The starting design is a 66-residue helical minibinder that rests its first and third helices against a largely helical surface of a bacterial nucleotidyltransferase domain-containing protein. All structures and binding effects here are predicted, not measured.

Target: MNELVGLSKVEEYLREQPDLRLAIIYGSMAAGRARPDSDLDVAVAGREPLLVERKMALISGLAELTGRTIDLVDLSTVGEPLLGQIIAGGRRVLGADRDHAELLRRHLFDQADFLPLRQRILRERREAWLQR

Starting design: HPMSVAEQRKMFRDTFVQLLNIFEGISPEDAQEIREIIDEIDTAGELDFAKLFRDALRRIDILLNQ

In silico complex, binder last:
Amino acid sequence: MNELVGLSKVEEYLREQPDLRLAIIYGSMAAGRARPDSDLDVAVAGREPLLVERKMALISGLAELTGRTIDLVDLSTVGEPLLGQIIAGGRRVLGADRDHAELLRRHLFDQADFLPLRQRILRERREAWLQR
Amino acid sequence: HPMSVAEQRKMFRDTFVQLLNIFEGISPEDAQEIREIIDEIDTAGELDFAKLFRDALRRIDILLNQ
Repeated sequence: MNELVGLSKVEEYLREQPDLRLAIIYGSMAAGRARPDSDLDVAVAGREPLLVERKMALISGLAELTGRTIDLVDLSTVGEPLLGQIIAGGRRVLGADRDHAELLRRHLFDQADFLPLRQRILRERREAWLQR
Repeated sequence: HPMSVAEQRKMFRDTFVQLLNIFEGISPEDAQEIREIIDEIDTAGELDFAKLFRDALRRIDILLNQ
């Protein structure tokens, strides 16, 4: 078993950021298959969308800490399908249970908007068939 | 590419399982509500799934806003 020094330090670093309310590690690091040259994939949320300057500061801090290329995602603005990939493959390292549950609810609602259209299309095809 | 019905069912089920895992540590009563939703997802036919999912979203929305 290997507690990667970088991952433990990443979690501590993220907890030290007072404006972050949720953080999820995803990709190879979350899967436990990180190589020395693997990117660090991090998804974070504050109370509001992160300003560009704040994103750059986080990327710089994480890169300095880990020596890795950083892929940073703002959970408050991310859309599908990336949001679903983060949820399915990610591990929460910061944030309250309620904040995580709200992210899961958002994902469910994003996908549900597709369902009404799909069902309408199928119903319209059936109705067209019946009118022949 | 839109997801198939089977892919949608799996995605919804897996997401509700994550919600269940969260609530098992907080509220057994709410966790039970989520378990019932998962059971309904597992037993619903394809024609009923859209209605079932909308009902499930309403139930979760109520639960999270309490």

Substitutions are made in the binder, and residues numbered above 66 belong to the target. Each round starts from the parent sequence, the best design so far, which only a predicted improvement replaces.

## Round 1

Problem: Binder Met11 contacts target His107 and Gln111; Thr15 contacts Leu104 and Leu108. Might the M11L/T15L variant be expected to bind more poorly?

Solution: Yes, much poorer binding is expected. The binder shifts, Leu11 only grazes Gln111, and Leu15 trades Leu104 for His107. Two branched leucines may fit awkwardly here.

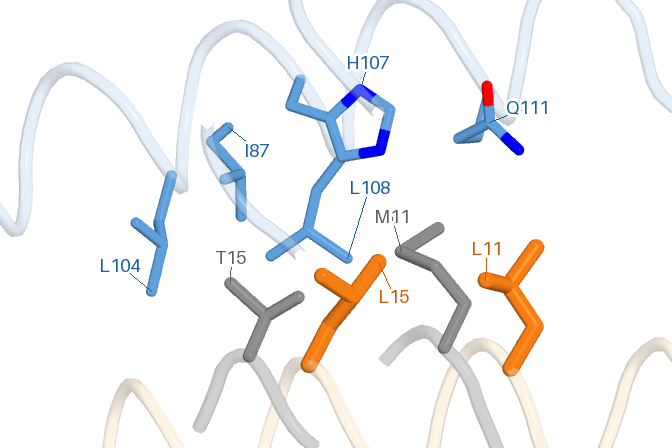
M11L and T15L (old side chains gray, new orange) beside target His107, Leu108 and Gln111 (blue). Each close-up shows one of several predicted models, with close polar atoms joined by dashes; only those that persist from model to model count as bonds in the text.

## Round 2

Problem: Pro2 touches target Phe114; Arg54 has no steady partner. Determine whether P2N/R54E retains, exceeds, or falls short of the parent sequence's predicted binding.

Solution: It roughly retains it. Neither new residue engages the target, while Ile60 gains Arg105. The Phe114 contact seems dispensable.

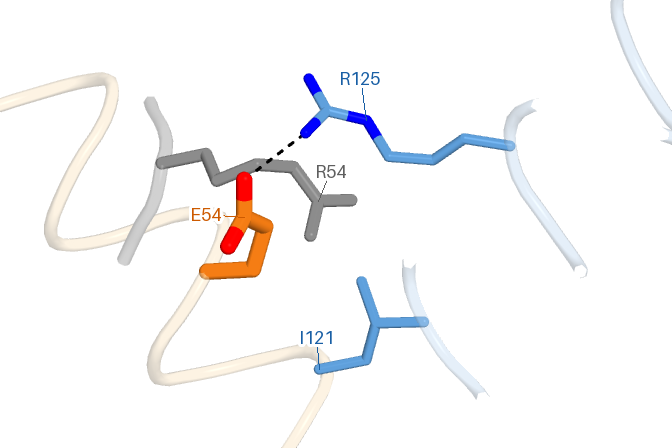
R54E with target Ile121 and Arg125.

## Round 3

Problem: Pro2 meets target Phe114, and Thr15 meets Leu104 and Leu108. How does P2N/T15L alter recognition?

Solution: Predicted recognition worsens greatly. Asn2 brushes Arg118 and Arg125, and Leu15 again exchanges Leu104 for His107. Since P2N was tolerated alongside R54E, leucine is the likelier problem in this setting.

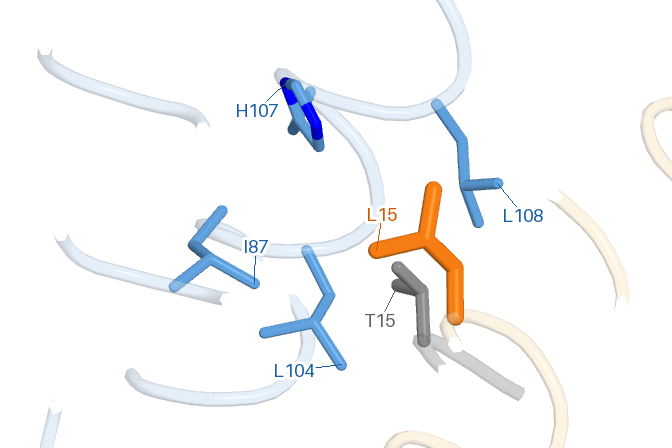
T15L with target Leu104, His107 and Leu108.

## Round 4

Problem: Pro2 contacts target Phe114, whereas Ala50 and Arg54 lack steady partners. Might P2N/A50G/R54E bind more poorly?

Solution: No; predicted binding is similar. Only Gly50 reaches the target, skimming Gln119, so these positions appear peripheral.

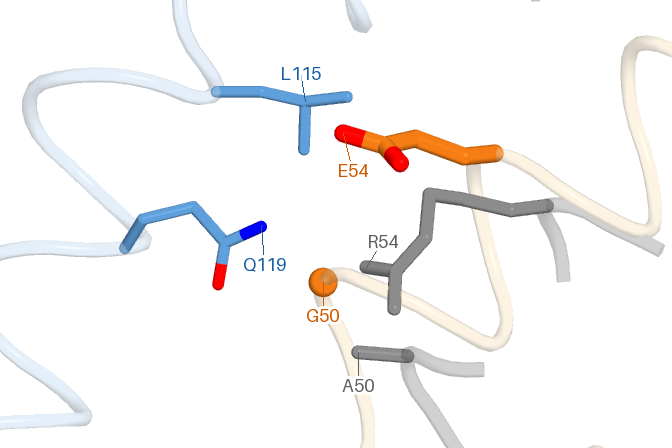
A50G and R54E with target Leu115 and Gln119.

## Round 5

Problem: Gln18 hydrogen-bonds to the target's Ile87 backbone and touches Leu104; Asp61 forms a salt bridge with Arg105 and touches Phe109. Does Q18P/D61E retain, exceed, or fall short of the parent sequence's binding?

Solution: It is predicted to exceed it, and both substitutions carry forward. Pro18 lies against Ile87 and Leu104, while Glu61 disengages. The binder resettles, loosening Thr15 and Phe16 but bringing Asp14 onto Ala88, Phe53 onto Phe109 and Ala56 onto Leu108. New nonpolar packing may outweigh the lost polar bonds, though neither substitution can be credited alone.

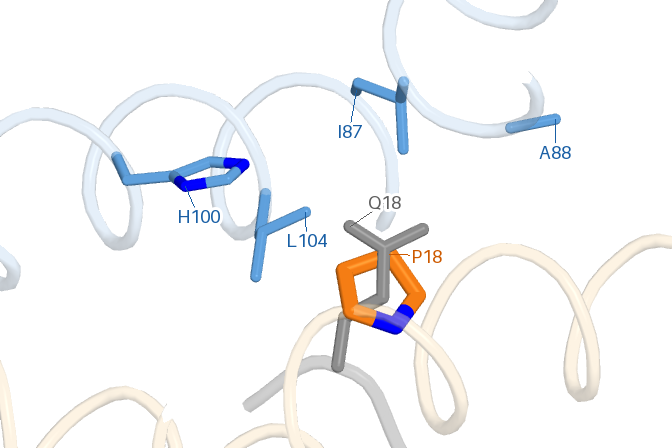
Q18P with target Ile87 and Leu104.

## Round 6

Problem: Ile22 contacts target Asp97 and His100, Ile26 grazes Asp97, and Phe53 covers Leu108, Phe109 and Ala112. How does I22T/I26V/F53Y alter recognition?

Solution: Predicted recognition worsens sharply, with no reliable bound arrangement. Adding a hydroxyl at a hydrophobic patch while trimming both isoleucines could undermine packing.

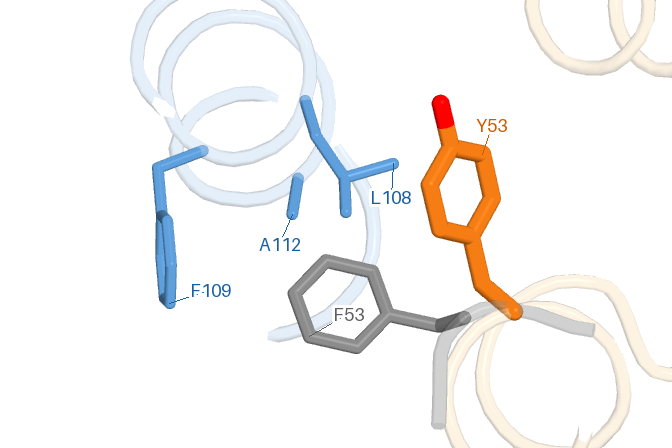
F53Y overlaid on the parent's pose, with target Leu108, Phe109 and Ala112.

## Round 7

Problem: Ile22 meets target Asp97 and His100; Leu63 and Leu64 share Ala101, with Leu64 also reaching Glu102. Might I22T/L63F/L64M bind more poorly?

Solution: Yes, far poorer binding is expected. Thr22 makes only glancing contacts and Phe63 moves to Asp97. Met64 adds Arg105 and a backbone hydrogen bond to Arg98, apparently too little to compensate.

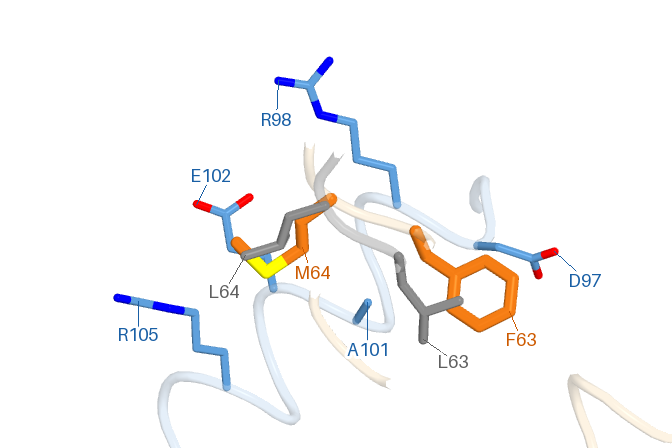
L63F and L64M with target Asp97, Arg98 and Ala101.

## Round 8

Problem: His1 has no steady partner, Pro18 contacts target Ile87 and Leu104, and Leu64 contacts Ala101 and Glu102. Determine whether H1I/P18L/L64I retains, exceeds, or falls short of the parent sequence's predicted binding.

Solution: It falls far short. Leu18 keeps proline's partners, but Ile64 swaps Glu102 for Arg105. The binder shifts, pulling Phe53 off Leu108 and Phe109, which may explain the loss.

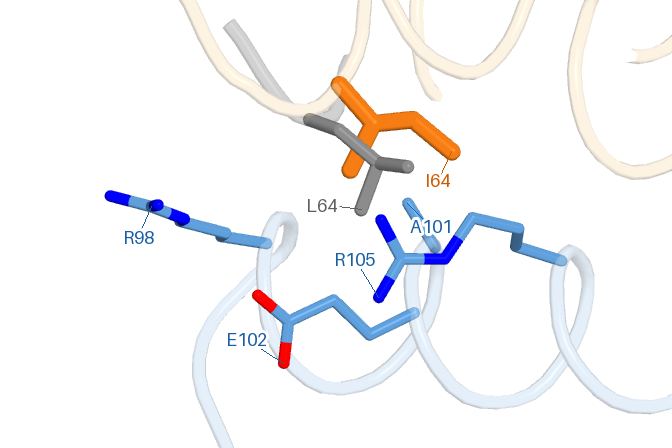
L64I with target Ala101, Glu102 and Arg105.

## Round 9

Problem: Pro2 now grazes target Gln119, and Thr15 only brushes Leu104, His107 and Leu108. How does P2N/T15L alter recognition in this parent sequence?

Solution: Predicted recognition worsens greatly. No dependable complex emerges, so contacts cannot explain why.

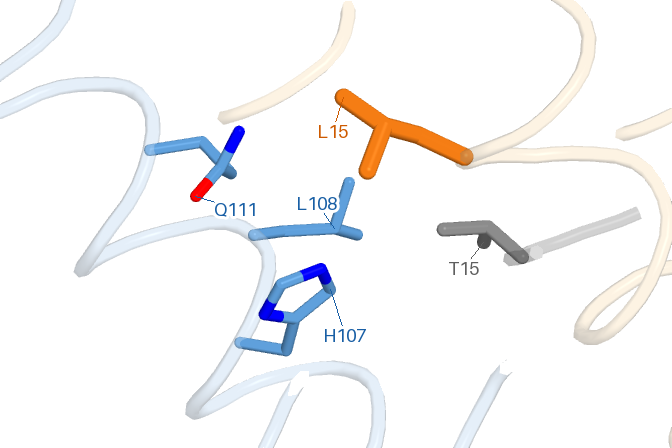
T15L with target His107, Leu108 and Gln111.

## Round 10

Problem: Pro2 skims target Gln119, Leu57 contacts Phe109, and Ile60 sits against Ala101, Leu104 and Arg105. Might P2E/L57A/I60L bind more poorly?

Solution: Yes, much weaker binding is predicted, and the binder's placement becomes uncertain. Shortening one side chain and rebranching another may spoil the third helix's hydrophobic face.

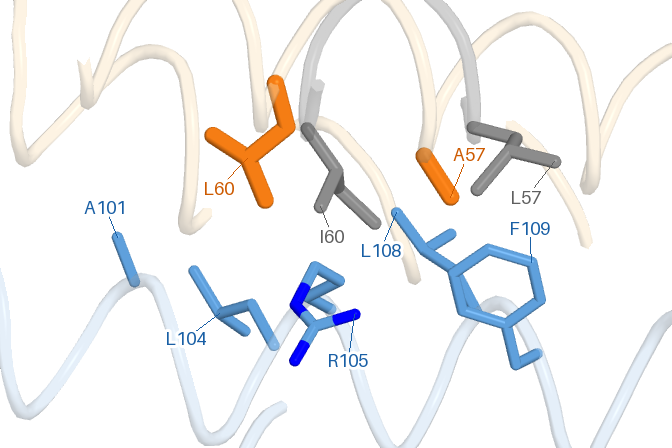
L57A and I60L with target Leu104, Arg105 and Phe109.

## Round 11

Problem: Met11 contacts target Gln111, Ile26 grazes Asp97, and Ala56 meets Leu108. Does M11N/I26A/A56V retain, exceed, or fall short of the parent sequence's predicted binding?

Solution: It falls far short, without a convincing docked position. Asparagine lacks methionine's nonpolar reach, and valine might crowd Leu108.

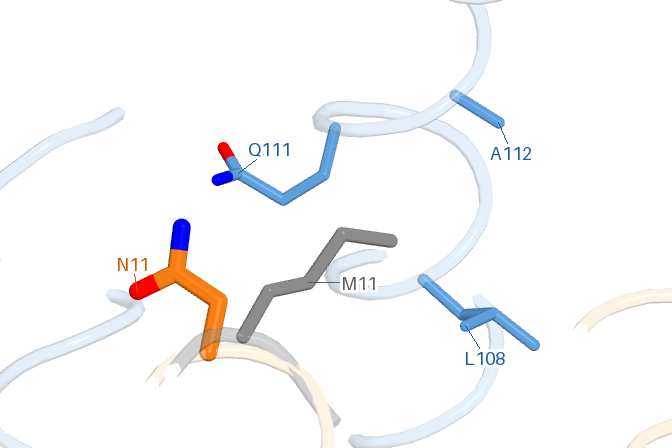
M11N overlaid on the parent's pose, with target Leu108 and Gln111.

## Round 12

Problem: Phe12 brushes target Leu108; Phe53 spans Leu108, Phe109 and Ala112. How does F12L/F53N alter recognition?

Solution: Predicted recognition worsens. Leu12 loses touch and Asn53 keeps only Leu108. A small polar amide probably covers this patch less well than an aromatic ring.

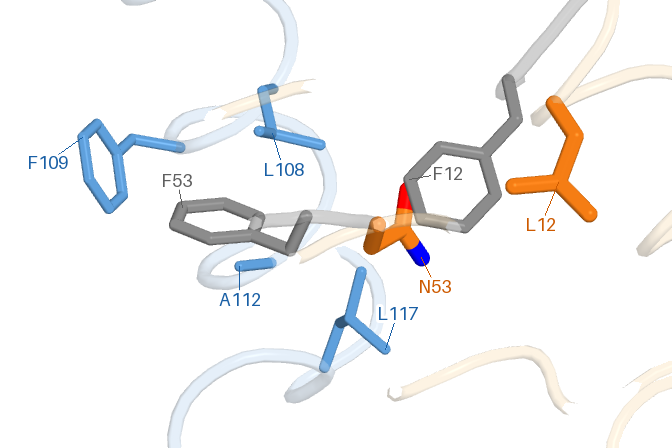
F12L and F53N with target Leu108, Phe109 and Ala112.

## Round 13

Problem: Phe53 covers the target's Phe109 patch, and Ile60 contacts Ala101, Leu104 and Arg105. Might F53I/I60D bind more poorly?

Solution: Yes, far poorer binding is expected, with no trustworthy pose. Besides the lost ring, burying aspartate beside Leu104 could cost more than attraction to Arg105 repays.

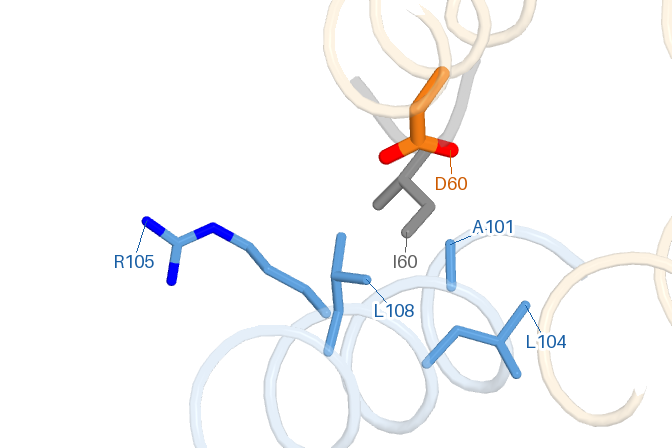
I60D overlaid on the parent's pose, with target Ala101, Leu104 and Arg105.

## Round 14

Problem: Met11 touches target Gln111, Ile26 skims Asp97, and Leu64 meets Ala101 and Glu102. Determine whether M11H/I26V/L64I retains, exceeds, or falls short of the parent sequence's predicted binding.

Solution: It falls far short and cannot be placed reliably. Histidine and isoleucine may fit worse than the more flexible originals, but their effects are not separated.

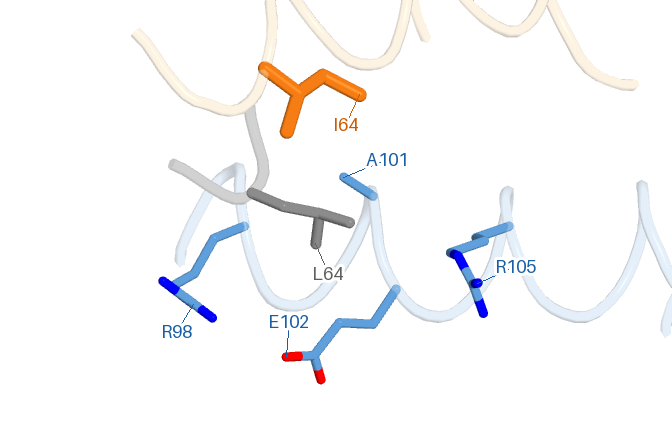
L64I overlaid on the parent's pose, with target Ala101 and Glu102.

## Round 15

Problem: Leu57 rests on target Phe109, and Leu63 on Ala101. How does L57K/L63E alter recognition?

Solution: Predicted recognition deteriorates severely, leaving no clear binding mode. Both substitutions would put charges against nonpolar partners, probably an unfavorable exchange for water.

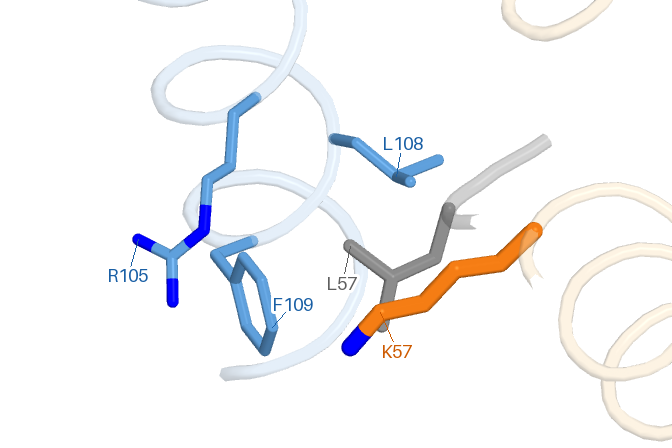
L57K overlaid on the parent's pose, with target Arg105 and Phe109.

## Round 16

Problem: Met3 grazes target Gln111, Phe49 has no steady target partner, and Ile60 contacts Ala101, Leu104 and Arg105. Might M3K/F49L/I60L bind more poorly?

Solution: Yes, much poorer binding is expected, and the pose is unresolved. I60L also featured in round 10, hinting that shape matters there, though it is not tested alone.

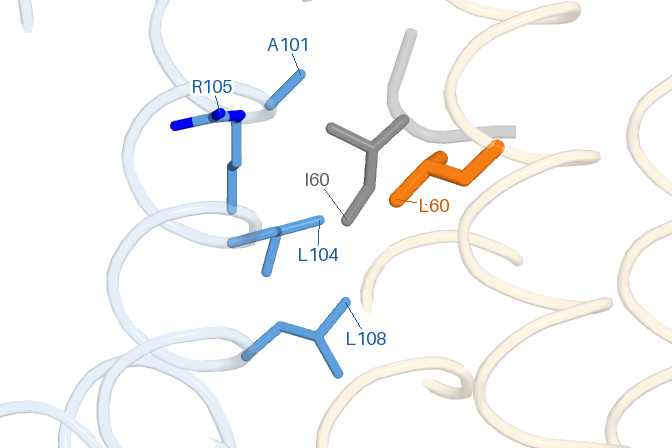
I60L overlaid on the parent's pose, with target Ala101, Leu104 and Arg105.

## Round 17

Problem: His1 is unengaged, Phe53 covers the target's Phe109 patch, and Leu64 meets Ala101 and Glu102. Does H1L/F53V/L64K retain, exceed, or fall short of the parent sequence's predicted binding?

Solution: It falls far short. The binder moves and Leu1 reaches Arg126, but Val53 merely brushes Ala112 and Lys64 approaches the similarly positive Arg105. Lost packing and repulsion plausibly combine.

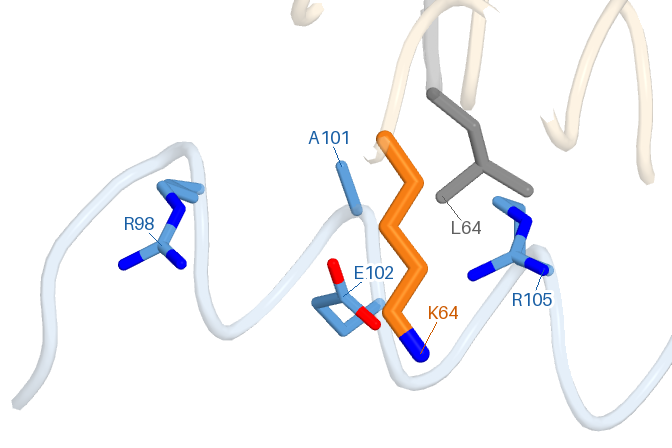
L64K with target Glu102 and Arg105.

## Round 18

Problem: Pro2 grazes target Gln119, Thr15 brushes Leu104, His107 and Leu108, and Asp30, on the second helix, has no steady target contact. How does P2N/T15L/D30F alter recognition?

Solution: Predicted recognition improves, and all three substitutions are kept. Leu15 settles against Leu104 and Leu108, Leu57 gains Leu108, and Asn2 skims Phe114, Leu115 and Pro116. Only D30F distinguishes this variant from round 9, so it makes the difference in this background. Yet Phe30 stays off the target, and its contacts offer no explanation; it may adjust how the binder's helices pack.

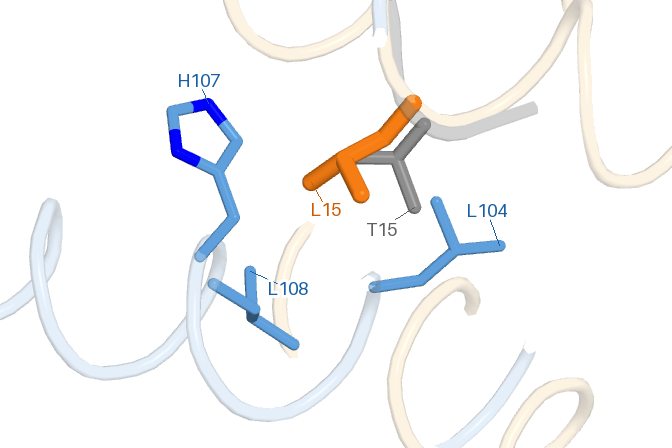
T15L with target Leu104, His107 and Leu108.

## What this target wants

The best design, from round 18, carries P2N, T15L, Q18P, D30F and D61E and is predicted to bind far better than the start.

Final design: HNMSVAEQRKMFRDLFVPLLNIFEGISPEFAQEIREIIDEIDTAGELDFAKLFRDALRRIEILLNQ

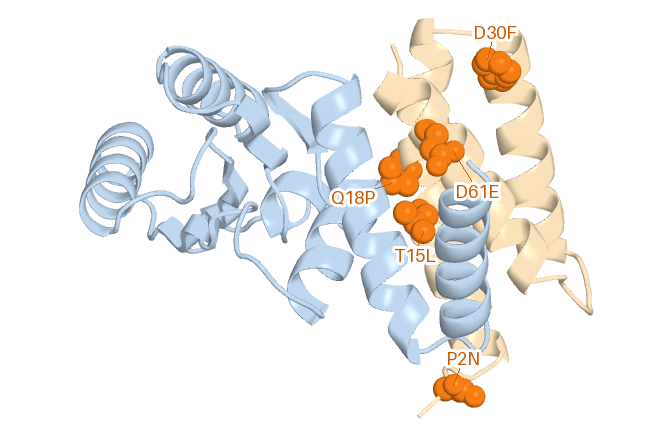
The final complex, with the target pale blue, the binder pale orange and substituted side chains as orange spheres.

The predictions favor a hydrophobic stripe along the binder's third helix: aromatic Phe53 over target Leu108, Phe109 and Ala112, aliphatic Leu57 beside it, Ile60 against Leu104 and Arg105, and Leu63 and Leu64 around Ala101. On the first helix, they favor flexible Met11 at target Gln111, compact Pro18 at Leu104, and nonpolar Ile22 at Asp97 and His100. Leu15 is favored only in the design that also carries Phe30.

They disfavor charges in the stripe, replacing Phe53, and even leucine–isoleucine swaps at positions 60 and 64, while the starting salt bridge appears expendable. Because the substitutions came in groups, these preferences for individual positions remain inferences.